# Reshaping a nanobody against a MYND-type domain protein

The target was a MYND-type domain-containing protein from Auriculariales sp. MPI-PUGE-AT-0066; the sequence used may represent a single domain. Its modelled binding site was mostly helical, combining hydrophobic side chains with charged and polar neighbours.

Target sequence: MSLSSRPDTMLFTLIEQFEELYMCGGPSCLRRAEELEKPLRKCQRCRLLRYCSTDCQLEGWNWQQSPHKITCKMIPRFTAILGNVNETHGHIDNVSERIYRAVEDAGVSWHDGDLVATALSKLIFLREAIERT

Starting nanobody, 123 residues: QVQLVESGGGLVQAGGSLRLSCAASESTVSTVEMGWFRQAPGPEREFVATISWYGDSTYYRNSVKGRFTISRDNAKNTVYLQMNNMKPEDTAVYYCAAYGPDEKNPYKFKWYWGQGTQVTVSS

All structures and binding outcomes here were computational estimates, and none was measured. Numbering runs sequentially along each chain, without an antibody scheme.

Initially, binder Glu33, Phe37, Phe47, Thr50 and Trp111 surrounded target Phe125, while CDR3 reached target Met10 and Leu14. In each trial, a script applied swaps to the incumbent, the best design so far.

## Trial 1: S57G+W111E

With the starting design as the baseline, S57G+W111E sharply lowered predicted affinity. In CDR2, the Ser57 backbone had hydrogen-bonded to target Lys122; in CDR3, Trp111 had covered target Ile124, Phe125 and Glu128. No reliable pose emerged, but replacing a large ring with a negative charge beside Glu128 was plausibly costly. The starting design stayed.

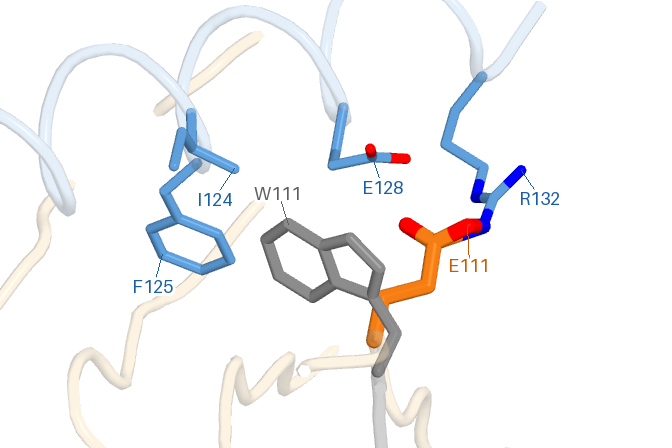
W111E beside target Ile124, Phe125 and Glu128, with the old side chain gray, the new one orange and target residues blue. These views use one predicted model apiece and draw its polar contacts as dashes; a bond that most other predictions lack is treated as absent in the text.

## Trial 2: Y107L+F109Y

Swapping in Y107L+F109Y gave a weaker predicted binder, which was dropped. Within CDR3, position 107 traded target Val95 for Ile92, while Tyr109 kept target Met10, Thr13 and Leu14 but lost Gln17. The added hydroxyl may have suited this largely nonpolar patch poorly, although either swap could have been responsible.

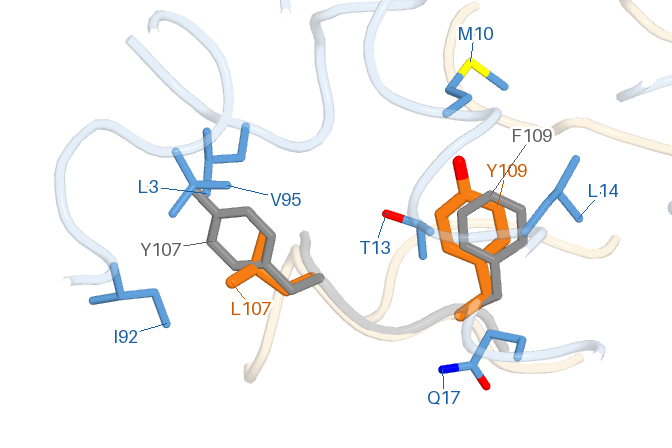
Y107L+F109Y with target Met10, Thr13, Leu14, Gln17, Ile92 and Val95.

## Trial 3: K108R+W111F

With K108R+W111F, the design ranked above the incumbent in predicted binding and replaced it. In CDR3, Lys108 had only grazed the target, whereas Arg108 lay against target Gln17 and formed a salt bridge with Glu20. Binder Phe111 retained tryptophan's packing partners but lost its hydrogen bond to target Glu128, suggesting that this bond was dispensable.

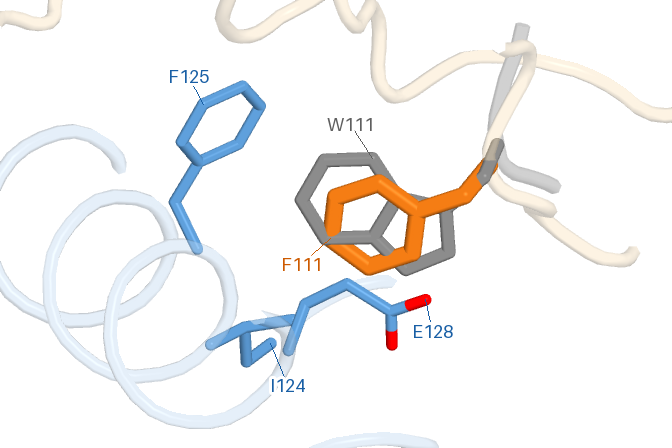
W111F beside target Ile124, Phe125 and Glu128.

## Trial 4: E33W+T50L+Y59F

With E33W+T50L+Y59F, the nanobody was expected to bind more avidly, and all three swaps were kept. In CDR1, Trp33 gave up glutamate's salt bridge to target Lys122 but reached Leu14 and Ala117, still hydrogen-bonding to Ser121.

In CDR2, Leu50 replaced a hydrogen bond to target Lys122 with packing against Ser121 and Lys122, and remained on Phe125. Binder Phe59 lost a hydrogen bond to target Trp63 but kept its packing. Together, the added nonpolar contacts apparently outweighed the lost polar ones.

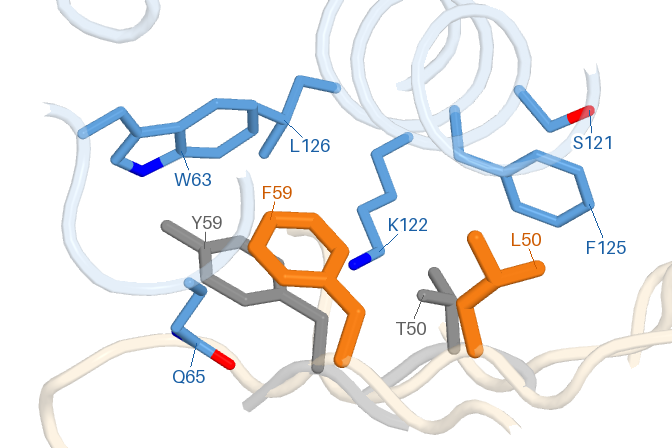
T50L+Y59F with target Trp63, Gln65, Lys122, Phe125 and Leu126.

## Trial 5: L50V+F59R

The change L50V+F59R made the predicted hold far looser and was discarded. No dependable pose was available to explain why. Valine may have fallen short of the target surface that binder Leu50 covered, while Arg59 would have replaced an aromatic ring with positive charge near target Lys122.

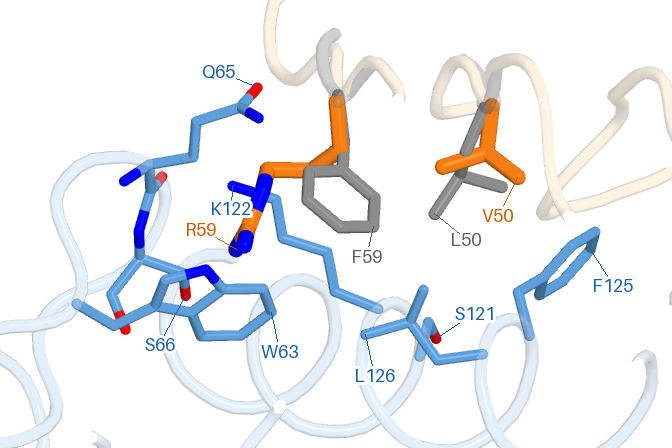
L50V+F59R laid onto the earlier design's pose, near target Trp63, Lys122, Phe125 and Leu126.

## Trial 6: G35S+S57Y

As for G35S+S57Y, modelled binding ended up far worse, so the incumbent stood. Both original residues had only brushed the target. Now Ser35 in CDR1 pressed against target Phe125, and Tyr57 in CDR2 against target Asp114 and Thr118. These added contacts did not explain the decline, though crowding was possible.

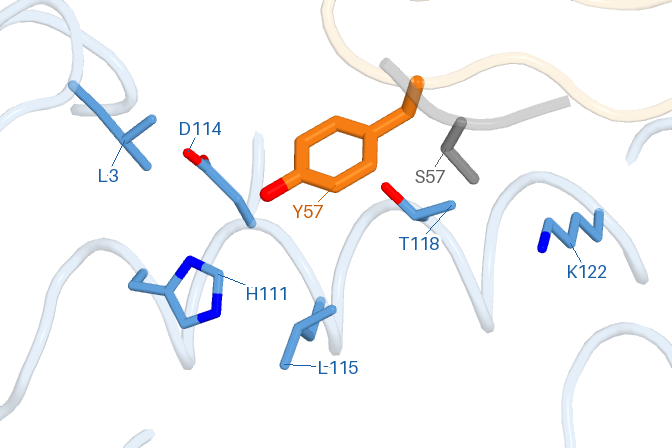
S57Y near target Asp114, Thr118 and Lys122.

## Trial 7: F59I+F109Y

Relative to the incumbent, F59I+F109Y lowered predicted affinity and was set aside. Binder Ile59 no longer reached target Leu126, and binder Tyr109 lost target Leu14 while keeping its backbone hydrogen bond to Gln17. Each swap thus removed a hydrophobic contact, and either loss might have mattered.

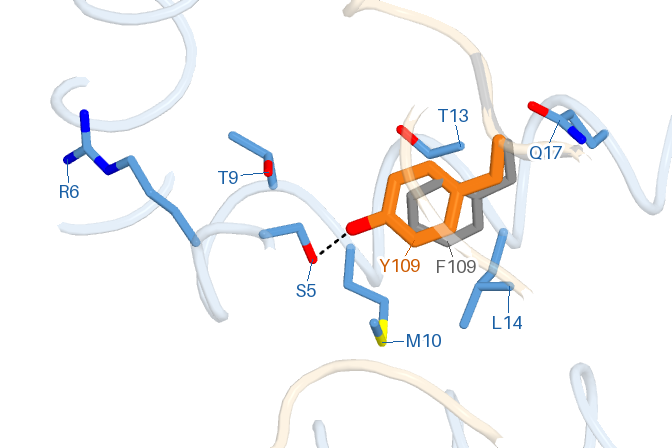
F109Y near target Met10, Thr13, Leu14 and Gln17.

## Trial 8: S52N+F111A

Swapping in S52N+F111A produced a much weaker predicted binder, and neither swap was kept. In CDR2, Asn52 hydrogen-bonded to target Asp114, where serine had lacked a steady partner. Binder Ala111, however, lost target Ile124 and Glu128. The pose shifted, and binder Trp33, Phe37 and Phe47 each lost some packing, suggesting that the ring at 111 had helped seat the nanobody.

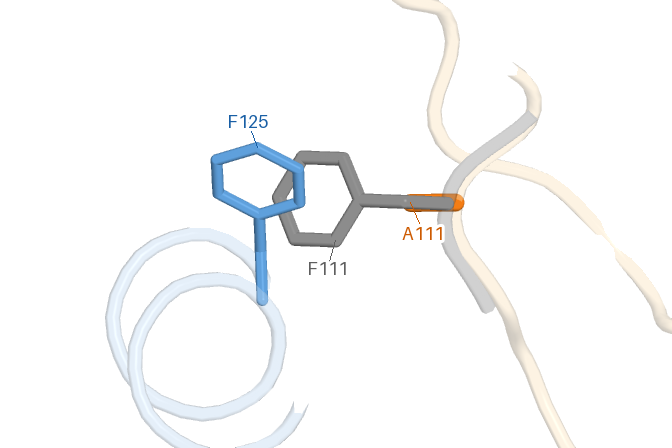
F111A beside target Phe125, with the old binder laid onto the new pose.

## Trial 9: Y54M+Y107W

With Y54M+Y107W, the design ranked alongside the incumbent in predicted binding and did not displace it. Neither residue at CDR2 position 54 made steady contact. Binder Trp107 rested on target Ile92 and Val95 and made a backbone hydrogen bond to Thr13, where tyrosine had merely skimmed the surface. The extra contact brought no evident net benefit.

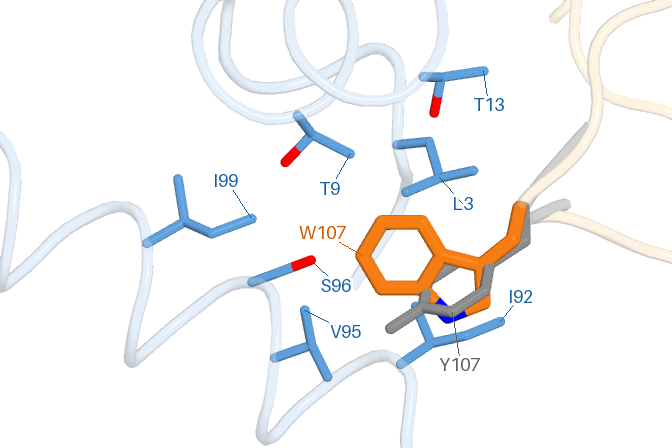
Y107W near target Thr13, Ile92 and Val95.

## Trial 10: Y99S+R108F

With Y99S+R108F, the nanobody was expected to bind far less avidly, and the incumbent remained. In CDR3, Tyr99 had spanned target Leu14, Ile124 and Phe125 and hydrogen-bonded to Gln17; serine retained only Phe125. Binder Phe108 lost arginine's packing against Gln17 and its salt bridge to target Glu20. The pose moved, perhaps because both CDR3 attachments were weakened together.

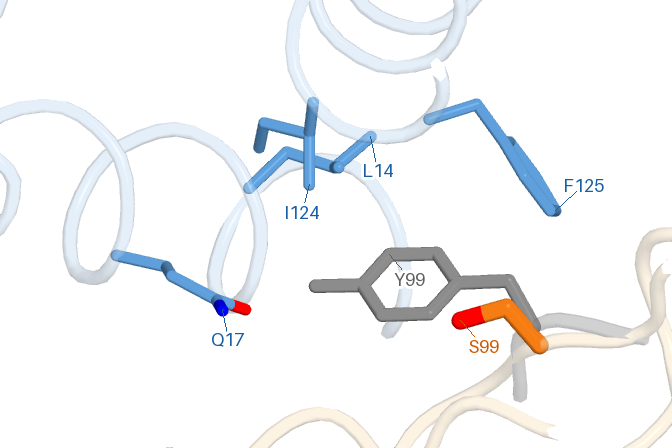
Y99S with target Leu14, Gln17, Ile124 and Phe125.

## Trial 11: V32F+G55N

The change V32F+G55N tightened the predicted hold and was carried forward. CDR1 position 32 had no steady target contact before or after, and Asn55 in CDR2 only grazed target Met1, Asp114 and Thr118. Neighbouring binder Tyr54, however, gained packing against target Asp114 and Ala117 and a hydrogen bond to the Thr118 backbone. The benefit may therefore have been indirect, through loop positioning.

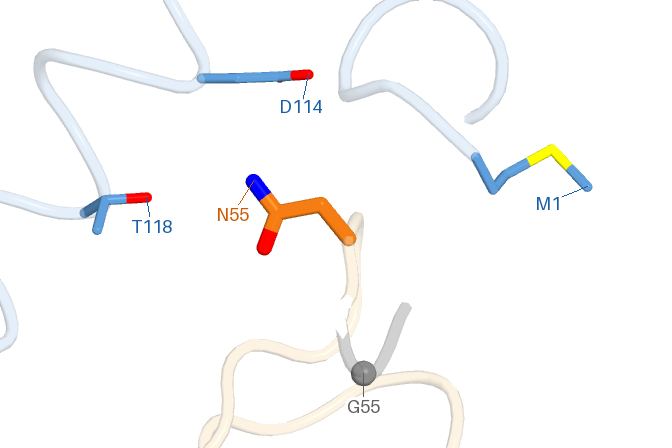
G55N near target Met1, Asp114 and Thr118, with the old binder laid onto the new pose.

## Trial 12: Y99F+F111V

As for Y99F+F111V, computed binding ended up far worse, and the pair was rejected. Lacking a hydroxyl, binder Phe99 lost the hydrogen bond to target Gln17, while the smaller Val111 exchanged target Ile124 for Ala129. The nanobody shifted, and its Trp33 lost target Leu14. Keeping these CDR3 positions hydrophobic was apparently insufficient.

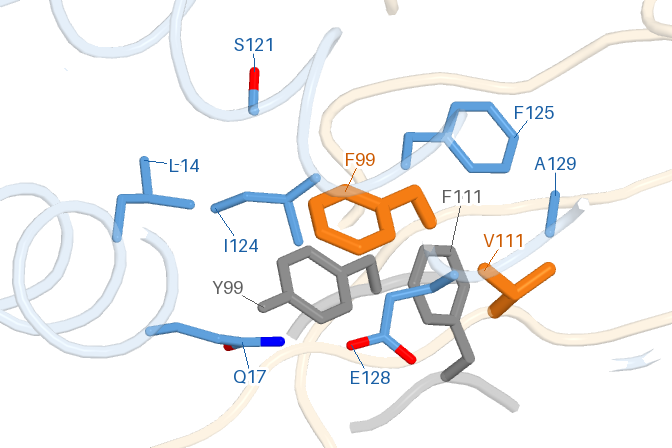
Y99F+F111V with target Gln17, Ile124, Phe125, Glu128 and Ala129.

## Trial 13: L50R+Y54H

Against the incumbent, L50R+Y54H greatly lowered predicted affinity and was not adopted. The complex could not be modelled reliably. Binder Arg50 would have brought positive charge to where leucine met target Lys122 and Phe125, while His54 may not have reproduced tyrosine's packing or its hydrogen bonds to target Thr118.

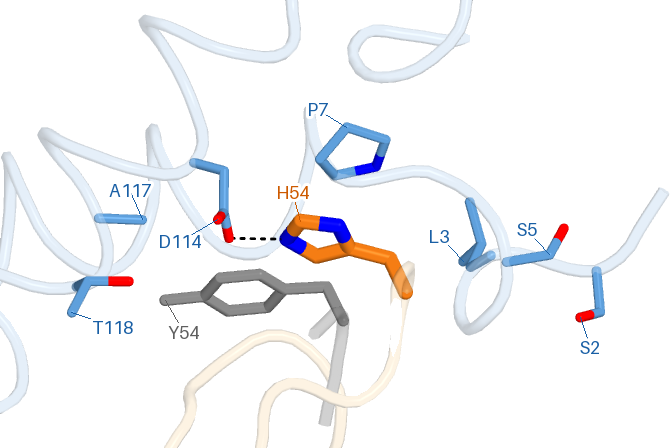
Y54H near target Ser2, Leu3, Asp114, Ala117 and Thr118.

## Trial 14: L50I+F59D

Swapping in L50I+F59D left a weaker predicted binder, so the incumbent stayed. Binder Ile50 kept leucine's partners, but Asp59 lost target Trp63 and Leu126, and binder Tyr60 lost its backbone hydrogen bond to target Gln65. This pointed toward the missing ring, although the swaps were not tested separately.

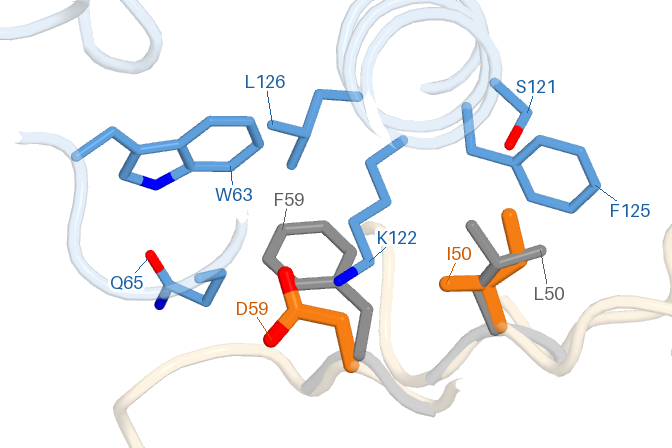
L50I+F59D with target Trp63, Gln65, Lys122, Phe125 and Leu126.

## Trial 15: G35S+Y99S

With G35S+Y99S, the design ranked far below the incumbent in predicted binding and was dropped. No trustworthy pose emerged. Binder Ser35 may have crowded target Phe125, which glycine had scarcely touched, while Ser99 was probably too short to link target Gln17 with Ile124 and Phe125 as tyrosine had.

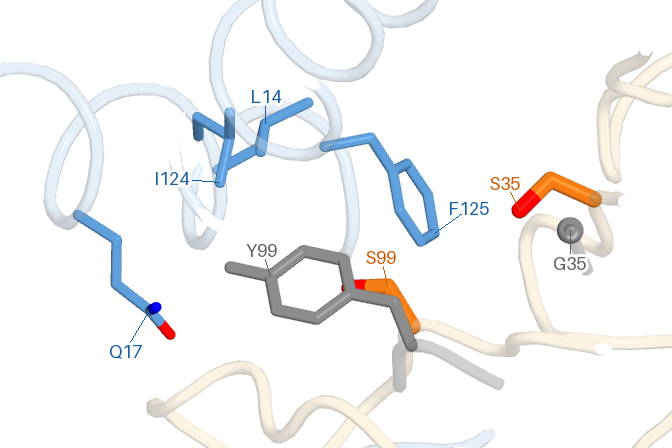
G35S+Y99S with target Leu14, Gln17, Ile124 and Phe125.

## The resulting design

The best design came from trial 11 and carried V32F+E33W+T50L+G55N+Y59F+K108R+W111F. Its predicted binding was far better than the starting design's, and its interface was confidently modelled.

Final sequence: QVQLVESGGGLVQAGGSLRLSCAASESTVSTFWMGWFRQAPGPEREFVALISWYNDSTFYRNSVKGRFTISRDNAKNTVYLQMNNMKPEDTAVYYCAAYGPDEKNPYRFKFYWGQGTQVTVSS

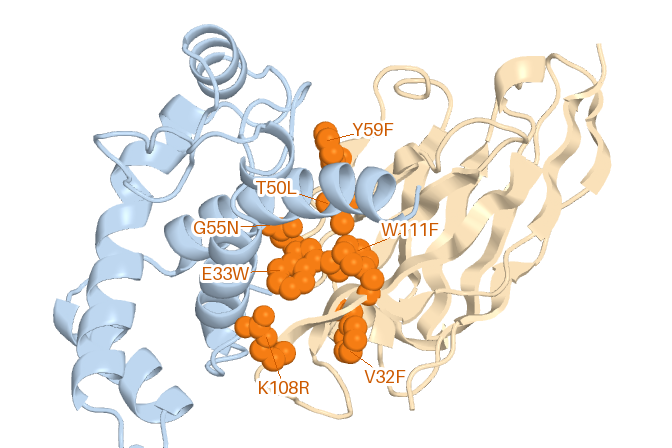
The whole final complex, with the target pale blue, the binder pale orange and side chains that differ from the start as orange spheres.

## What this target wants from a binder

Because swaps always came in groups, individual preferences remained inferences. The predictions favored enclosing target Phe125 with large hydrophobic side chains: binder Trp33, Leu50, Tyr99 and Phe111, supported by the unchanged framework residues Phe37 and Phe47. They also favored an aromatic ring at binder position 59 against target Trp63 and Leu126, and phenylalanine at 109 against target Met10 and Leu14.

Around this core, the favored polar links joined binder Tyr99 to target Gln17, binder Arg108 to target Glu20, and binder Tyr54 to target Thr118. The last appeared when the binder gained Phe32 and Asn55.

The predictions disfavored combinations that put charge at binder positions 50, 59 or 111, removed the rings at 59, 99 or 111, added a hydroxyl at 109, or replaced Gly35 with serine.